# Wiki: a nanobody against a BrnT family toxin

An exposed phenylalanine on a strand, with glutamates close around it, is the most distinctive feature of this site. It belongs to a BrnT family toxin from Actinomycetes, the toxin half of a bacterial toxin-antitoxin pair. The binder is a 115-residue nanobody. All structures and outcomes here were computed, not measured: they are what a structure prediction model leads us to expect, and real binding may not follow them.

Target sequence: MGSPADAEFLEIDERNELHITKHGITAAELEQVFENYPVWAPNRRGRTATYLMVGRTFGGRPVIAAVFYDEMRRVVRPISVRECTQAEINKWL

Starting nanobody: EVQLVESGGGLVQAGESLRLSCAASGSISGAHMAGWYRQPPGKQREGVAAIFRGDEIAYAESVKGRFAISKANAKNTVYLQMNSLRPEDTAVYYCKVRTPYRSYWGQGTQVTVSS

This is the structural model for those sequences.
């Protein structure tokens, strides 16, 4: 059983981009987080195969995302994305 | 399959410059990301600089203004120009390229900055 840390692709397309960027985190910033050793955790409030991706852009902006992980394709698909609260920074980062 | 080979590392004094090169055995023009990471002694590997799709560039805050990343698609090569080097820049520097299908890493090149 694979982990989302093994993902090879962050899937952002026209179907999800407007929704996931509505809180001011750009697709480019989310790709930076994906590439910058984020923390992965199960999303206990989410459906099966959903995870939290928590990390920082290269420039240090703290981001938390709920994502779906397709283990067979090794693809992470963002569901929602926002900047971390201070409590989340303290807990995860 | 793509192989990445880093070069340009070495021992330098603080304030000097180095230019790292990462030569890829295949085309990198379609890459989702090409970039540089480093692992300082006794620390975890960290991101330094990367070029993403659309030629967007990101830098770690600690290197912004001192390092410059670039690529030459015709040469399948990614560069890291490192100016005003400091002892805390001492690390093994790794090149990474992510394609739509997988990521590739180089073996690393040592950069040592003495005071």
């Amino acid at each position: 059983m694979g982990s989302p840390a093994d993902a090879e692709f962050l899937e952002i397309d026209e179907r999800n981009e407007l929704h996931i960027t509505k809180h001011g985190i750009t697709a480019a910033e989310l790709e930076q987080v994906f590439e910058n050793y984020p923390v992965w955790a199960p999303n206990r409030r989410g459906r099966t195969a959903t995870y939290l991706m928590v990390g920082r852009t290269f420039g240090g902006r703290p981001v938390i995302a709920a994502v779906f992980y397709d283990e067979m394709r090794r693809v992470v698909r963002p569901i929602s994305v926002r900047e971390c609260t201070q409590a989340e920074i303290n807990k995860w980062l | 399959e793509v192989q990445l080979v880093e070069s340009g590392g070495g021992l330098v004094q603080a304030g000097e410059s180095l230019r790292l090169s990462c030569a890829a055995s295949g085309s990198i023009s379609g890459a989702h990301m090409a970039g540089w990471y480093r692992q300082p002694p006794g620390k975890q590997r960290e991101g330094v600089a990367a070029i993403f799709r659309g030629d967007e560039i990101a830098y770690a805050e600690s290197v912004k203004g001192r390092f410059a990343i670039s690529k030459a698609n015709a040469k399948n090569t990614v560069y890291l120009q490192m100016n005003s080097l400091r002892p805390e820049d001492t690390a093994v520097y790794y090149c990474k390229v992510r394609t739509p299908y997988r990521s590739y890493w180089g073996q690393g090149t040592q950069v040592t900055v003495s005071s």

Numbering is sequential along each chain, not an antibody scheme. The phenylalanine is the target's F9. Near it lie E8 and D13 in loops, and E17, E31 and E35 on helices; F58 offers a second aromatic surface. In the starting design, CDR3 supplied most of the charge: R98 formed salt bridges with E8 and E35, and K96 another with E35. In CDR2, R53 paired with E31, F52 lay against E31, Q32 and E35, and the small A50 touched F58. Each step below made three swaps at once in the current lead, so no single swap can be given the credit or the blame.

## M33->N, R98->H, T99->H

The binder's M33, in CDR1, packed against E35. In CDR3, R98 made its two salt bridges, a side-chain bond to the backbone of E8 and contact with F34, while T99 only grazed E8. With these swaps the modelled interaction got much weaker, and the starting design remained the current lead. N33 and H98 both hydrogen-bonded to E35, and H98 also reached F9, but H99 found no steady partner. The salt bridges of R98 were gone, and losing that charge between two glutamates probably hurt in this pose.

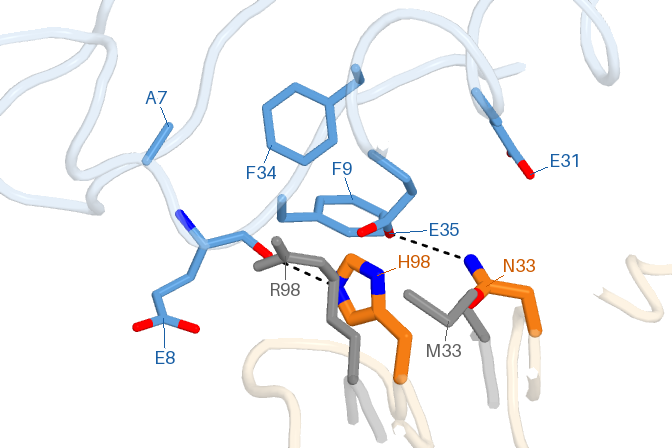
Close-up of R98->H and M33->N near the target's E8, F9, E31 and E35, with the old side chains in gray, the new ones in orange and the target's residues in blue. Dashes in these pictures mark polar contacts in a single prediction; only those that persist from model to model count as bonds in the text.

## F52->Y, R98->K, R102->V

This step returned to the starting design. F52 packed on E31, Q32 and E35, R98 held E8 and E35, and R102 in CDR3 brushed E8. The modelled interaction came out much weaker, so the swaps were dropped. The binder shifted on the target. K98 kept its positive charge but paired with E31 instead, and Y52 touched A28 and E31. H32 lost F9 and M33 lost E35. Keeping a charge at 98 was apparently not enough to make up for contacts given up elsewhere.

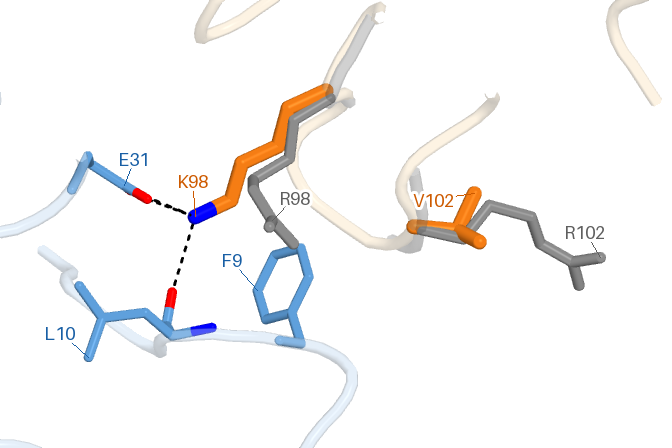
Close-up of R98->K and R102->V near the target's F9, L10 and E31, with the old binder laid onto the new pose.

## R98->S, Y101->N, R102->L

All three swaps fell in CDR3 of the starting design. R98 was its main charged contact, while Y101 and R102 merely skimmed E8. A much weaker modelled interaction followed, and the current lead stood. S98 managed one hydrogen bond to E35, and N101 and L102 still only skimmed E8. Serine is short and uncharged, so it could not replace the salt bridges, which is the likeliest reason for the loss.

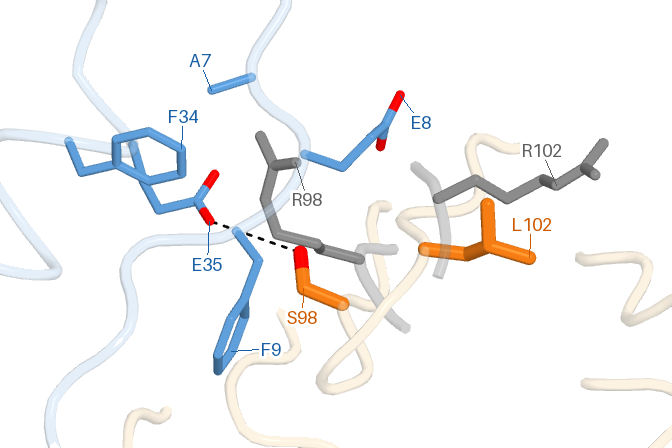
Close-up of R98->S and R102->L near the target's E8, F9, F34 and E35.

## A50->W, R98->H, R102->V

Again the starting design was the parent. A50, in CDR2, touched only F58; R98 and R102 had the roles described above. This time the modelled interaction got stronger, and all three swaps were carried forward in a new current lead. The binder shifted. W50 packed on E35 and F58 and hydrogen-bonded to E35, H98 packed on F9 and bonded to E31, and V102 grazed F9. F52 gained F58, though M33 lost E35. The broad tryptophan ring probably helped by covering more of F58 than alanine could. Histidine at 98 had also been present in a much weaker combination, so its value seems to depend on its surroundings.

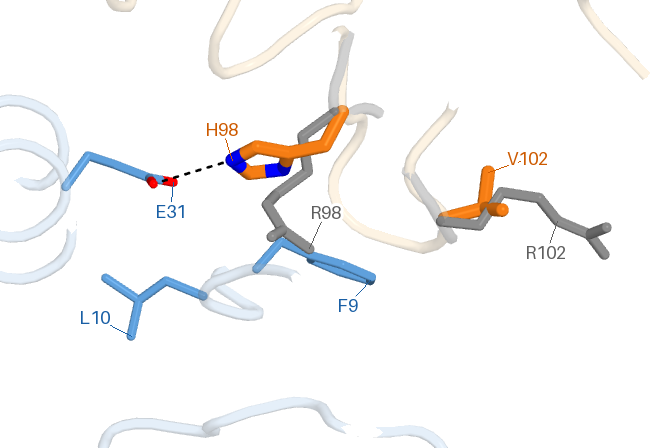
Close-up of R98->H and R102->V near the target's F9, L10 and E31, with the old binder laid onto the new pose.

## Y59->A, V102->I, S103->Y

In the current lead, Y59 of CDR2 had no steady contact, V102 grazed F9, and S103, also in CDR3, packed on F9. The swaps made the modelled interaction stronger, and all three were kept. Y103 packed on both E8 and F9, I102 still grazed F9, and A59 touched nothing. Elsewhere K96 gained a salt bridge with E8, M33 packed on E31, and the backbone of G47 bonded to the target's Y37, while P100 lost its packing on D13. A plausible reason is that tyrosine offered F9 a larger, aromatic partner than serine.

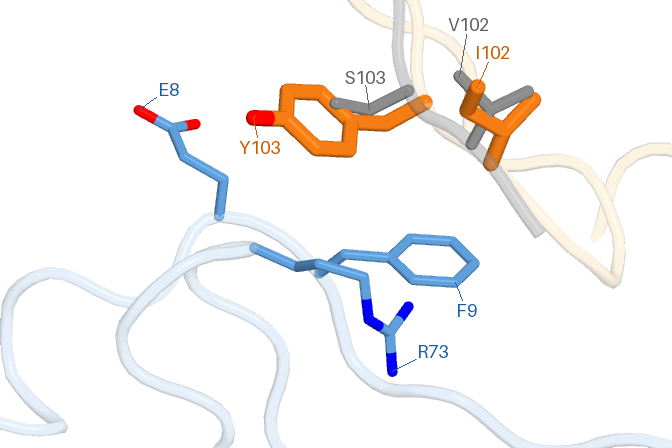
Close-up of S103->Y and V102->I near the target's E8, F9 and R73.

## F52->I, R53->N, Y101->M

In this lead, F52 packed on E31, Q32, E35 and F58, R53 formed a salt bridge with E17, and Y101 packed on D13 and hydrogen-bonded to E14. The modelled interaction became much weaker, and the lead was unchanged. The model could no longer place the binder reliably, so no new contacts can be read. Asparagine has no charge to offer E17, which may be part of the cause.

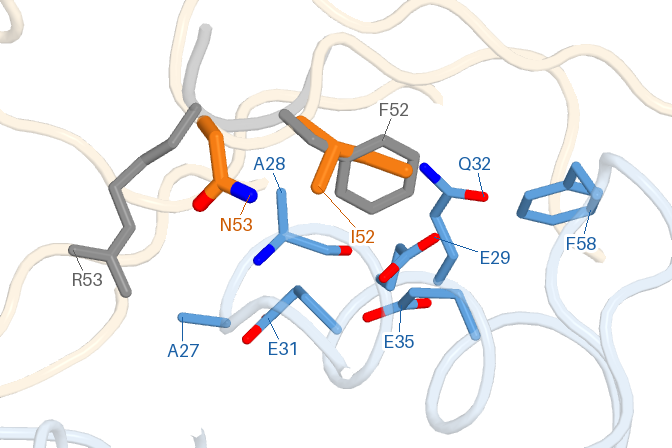
Close-up of F52->I and R53->N near the target's E31, Q32, E35 and F58, with the variant laid onto the earlier design's pose.

## W50->F, F52->Y, Y101->F

W50 packed on E35 and F58 and bonded to E35; F52 and Y101 were as in the previous step. Although every replacement was aromatic, the modelled interaction was again much weaker, and none was kept. The prediction settled on no dependable pose. Phenylalanine cannot form a side-chain hydrogen bond, so the links from 50 to E35 and from 101 to E14 were probably lost.

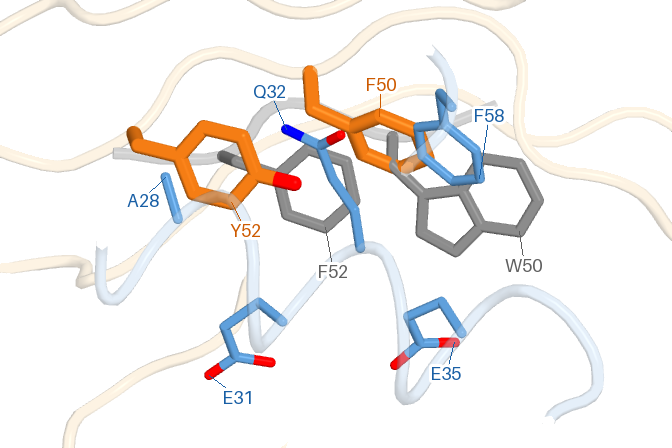
Close-up of F52->Y and W50->F near the target's A28, E31, E35 and F58.

## F52->H, R53->L, H98->F

Here the two neighbouring CDR2 residues changed along with H98, which packed on F9 and used its side chain to bond with E31 and the backbone of E8. The outcome was a much weaker modelled interaction, leaving the current lead in place. Where the new side chains would sit is uncertain. Leucine is uncharged and greasy, a likely poor match for E17.

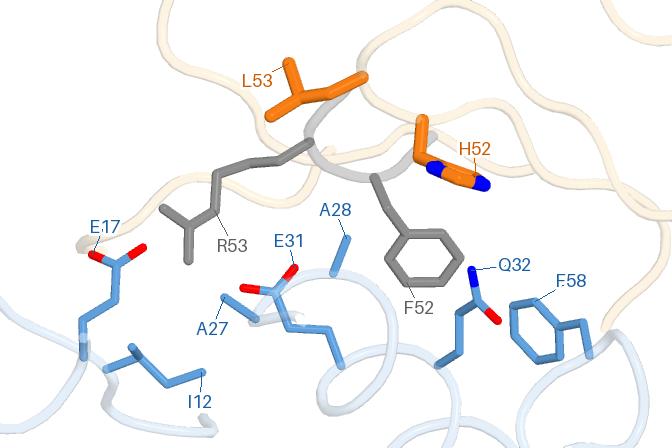
Close-up of F52->H and R53->L near the target's E17, E31, Q32 and F58.

## A58->V, Y101->K, Y103->Q

A58, in CDR2, packed on F58. Y101 served D13 and E14, and Y103 covered E8 and F9. Swapping all three left the modelled interaction much weaker, and they were discarded. No trustworthy arrangement emerged. Glutamine has no aromatic ring to set against F9, a probable handicap.

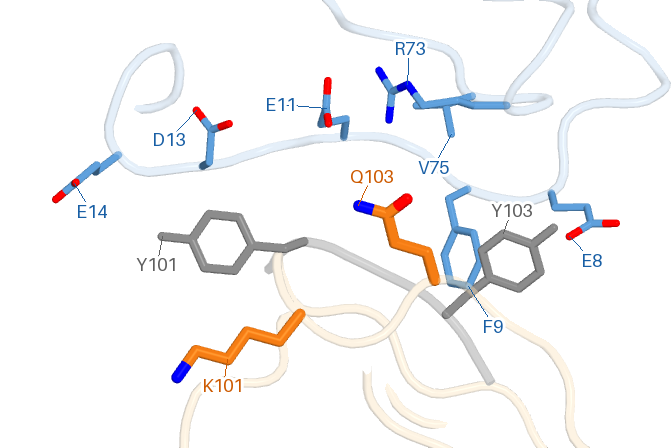
Close-up of Y103->Q and Y101->K near the target's E8, F9, D13 and E14.

## H32->Y, I102->Q, Y103->F

H32, in CDR1, barely met I12; I102 grazed F9, and Y103 packed on E8 and F9. The modelled interaction got much weaker, so the lead was retained. Here the new contacts could be read. Y32 packed on I12, E17 and A27 and hydrogen-bonded to E17, but Q102 touched nothing steadily and F103 kept only F9. M33 lost E31, F52 lost E35, and the G47 bond disappeared. The gains at 32 probably did not pay for these losses.

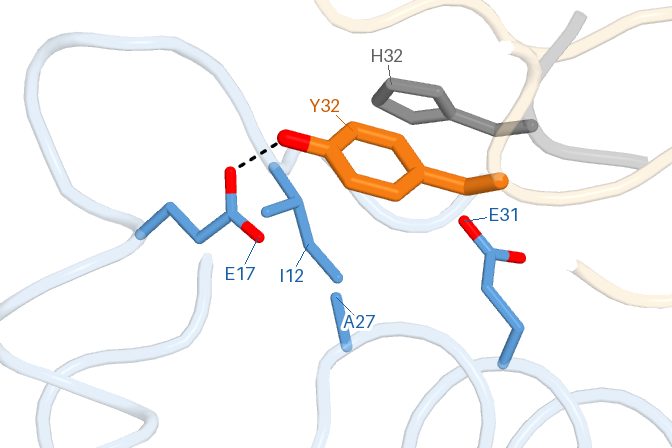
Close-up of H32->Y near the target's I12, E17, A27 and E31.

## E56->N, I102->P, Y103->W

E56, in CDR2, hydrogen-bonded to Q32; I102 and Y103 both faced F9. A much weaker modelled interaction resulted, and the swaps went no further. N56 just brushed Q32, P102 packed on F9, and W103 scarcely met it. K96 gained E35, but W50 lost its hydrogen bond to that residue. Proline stiffens a loop, which may have disturbed its neighbours in CDR3.

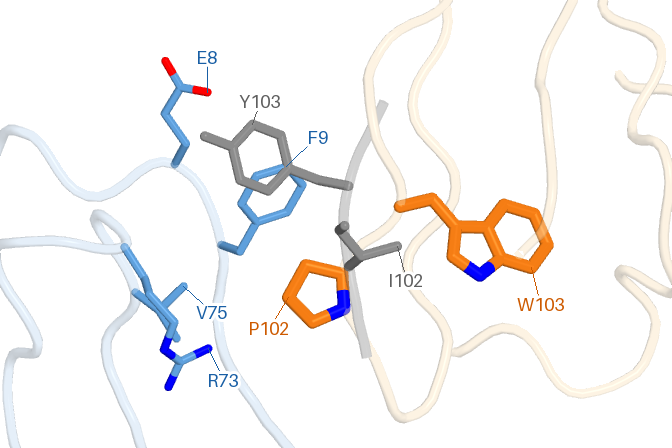
Close-up of Y103->W and I102->P near the target's E8, F9, R73 and V75.

## H32->Y, Y101->R, I102->N

H32 and I102 made only glancing contacts, whereas Y101 packed on D13 and bonded to E14. Once more the modelled interaction was much weaker, and the current lead held. The binder shifted. Y32 packed on I12, D13, E17 and A27 and bonded to E17, and H98 moved to I12. R101 merely skimmed E14, N102 had no steady contact, and W50 lost its bond to E35. Arginine's charge suits an acidic patch in principle, but here it formed no salt bridge, so the tyrosine's contacts were probably missed.

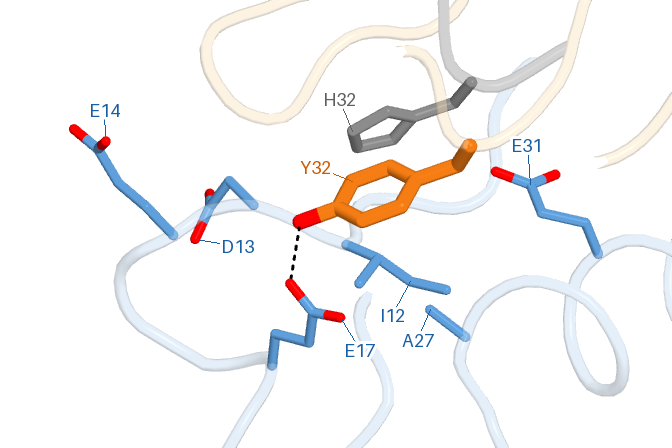
Close-up of H32->Y near the target's I12, D13, E17 and A27.

## W50->H, A58->F, P100->F

W50 and A58 both lay against F58, while P100, in CDR3, lightly touched F9, I12 and D13. These swaps made the modelled interaction much weaker and were not adopted. The binder's position became unreliable. Phenylalanine is far bulkier than alanine and may have crowded the contact at 58.

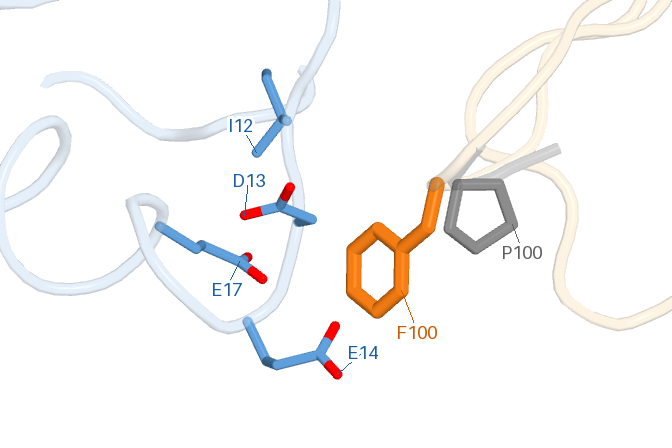
Close-up of P100->F near the target's I12, D13, E14 and E17.

## H32->Y, W50->A, I102->G

This step put the starting alanine back at 50, in place of the tryptophan that touched E35 and F58, and changed the lightly placed H32 and I102. The modelled interaction fell to much weaker, and the lead stayed. The binder shifted, and some starting contacts returned: M33 packed on E35, and the binder's Y37 bonded to the backbone of E35. A50 met only F58, Y32 packed on F9, and G102 touched nothing. Losing tryptophan's ring and its bond to E35 probably mattered.

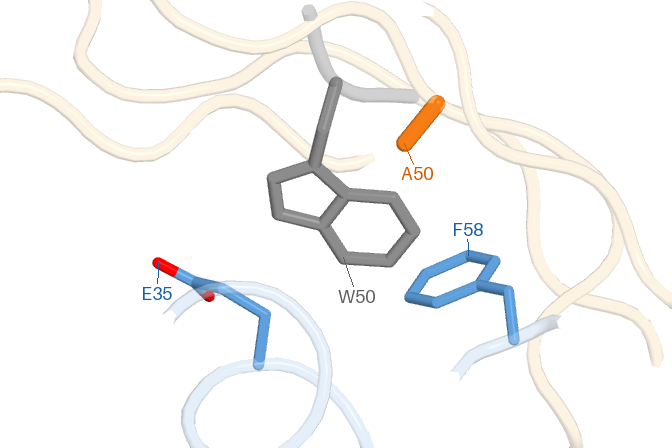
Close-up of W50->A near the target's E35 and F58.

## R53->Y, K96->R, Y101->R

R53 paired with E17. K96, in CDR3, formed a salt bridge with E8 and a side-chain bond to its backbone, and Y101 served D13 and E14. The modelled interaction turned much weaker, so nothing was carried forward. The model had no settled pose to show. Arginine at 96 keeps the charge, but tyrosine at 53 gives it up opposite E17, a likelier source of trouble.

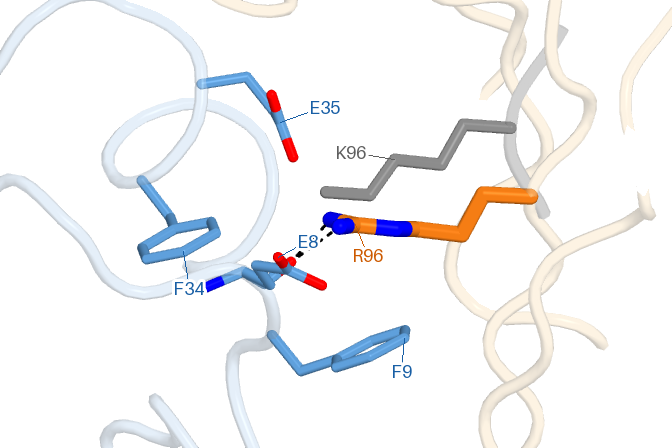
Close-up of K96->R near the target's E8, F9, F34 and E35.

## H32->Y, H98->R, I102->R

Arginine, the starting residue at both 98 and 102, returned to each. H98 had been bonding to E31 and the backbone of E8 and packing on F9, with I102 grazing F9 and H32 grazing I12. The modelled interaction was much weaker, and the current lead survived. No firm placement was found, so the contacts cannot explain the result. Perhaps two long, charged side chains fitted poorly where histidine and isoleucine had met F9.

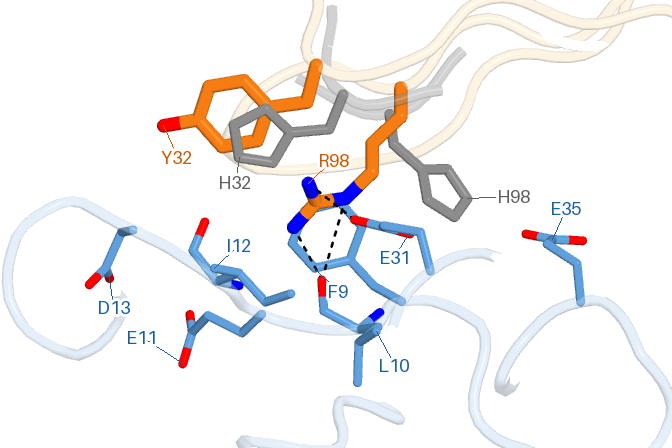
Close-up of H98->R and H32->Y near the target's F9, I12, E31 and E35.

## R53->S, A58->L, Y103->R

These positions supplied the salt bridge to E17, the packing on F58 and the packing on E8 and F9. Changing them gave a much weaker modelled interaction, and the lead was kept. The new pose was too uncertain to interpret. Serine cannot form a salt bridge with E17, which may account for some of the loss.

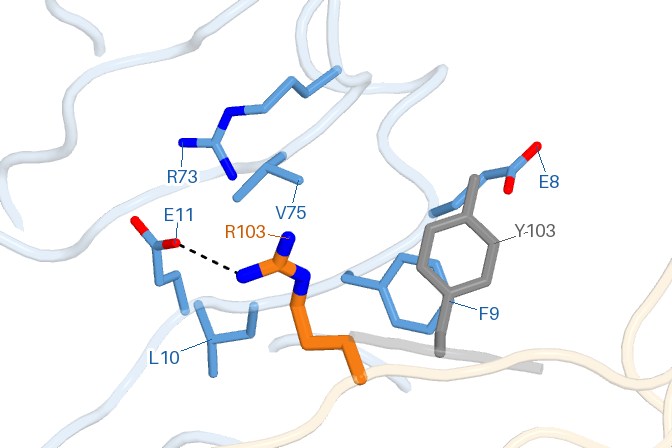
Close-up of Y103->R near the target's E8, F9, L10 and E11.

## F52->Y, K96->L, I102->Y

F52 packed on E31, Q32, E35 and F58, K96 held E8, and I102 grazed F9. The modelled interaction was much weaker, and the swaps were rejected. Again the model gave no reliable contacts. Leucine lacks the charge that lysine offered E8, a probable cost.

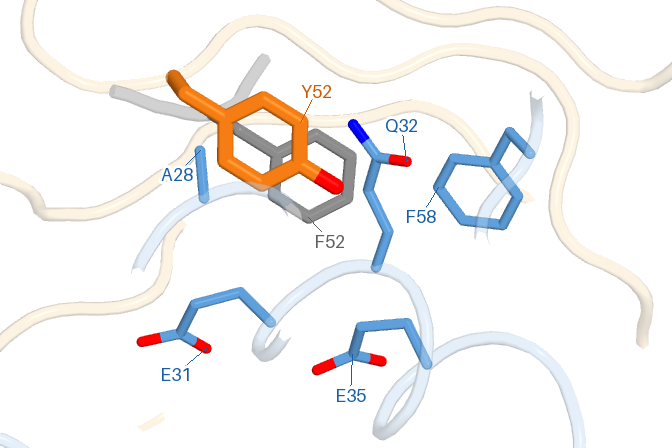
Close-up of F52->Y near the target's A28, E31, Q32 and F58.

## The best design overall

The lead from Y59->A, V102->I and S103->Y was never displaced. Relative to the start it carries A50->W, Y59->A, R98->H, R102->I and S103->Y, and its modelled interaction is stronger.

Final nanobody: EVQLVESGGGLVQAGESLRLSCAASGSISGAHMAGWYRQPPGKQREGVAWIFRGDEIAAAESVKGRFAISKANAKNTVYLQMNSLRPEDTAVYYCKVHTPYIYYWGQGTQVTVSS

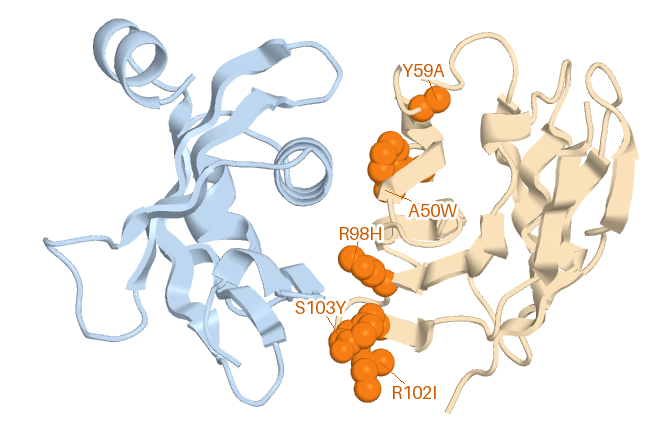
The whole final complex, with the target in pale blue, the binder in pale orange and the side chains that differ from the start as orange spheres.

## What this target wants from a binder

The predictions favor aromatic surface for F9 and F58, combined with positive charge and hydrogen bonds for the surrounding acids. Because swaps always came in threes, these lessons are tendencies, not isolated effects.

In CDR2, they favor tryptophan at 50, which meets both F58 and E35; phenylalanine, histidine and alanine there all appeared in much weaker combinations. Phenylalanine at 52 was likewise never bettered, even by tyrosine. Arginine at 53 is favored opposite E17, since every replacement tried was uncharged and came with a large loss. Position 58 seems best left as a small alanine.

In CDR3, lysine at 96 suits E8, and tyrosine at 101 suits D13 and E14 better than the charged or greasy replacements tried. Histidine at 98 worked alongside W50 but not in the first pose, so it should be judged in context. Tyrosine at 103 is favored for E8 and F9; phenylalanine and tryptophan did not match it, so aromaticity alone may not be enough. Isoleucine at 102 touches little, yet polar, charged, proline, glycine and tyrosine replacements all came with losses.

The things to avoid are uncharged residues in place of the key arginine and lysine, bulk at 58, and trust in a single new contact. Tyrosine at 32 gained contacts with E17 in two steps, yet every combination containing it was predicted to be much weaker.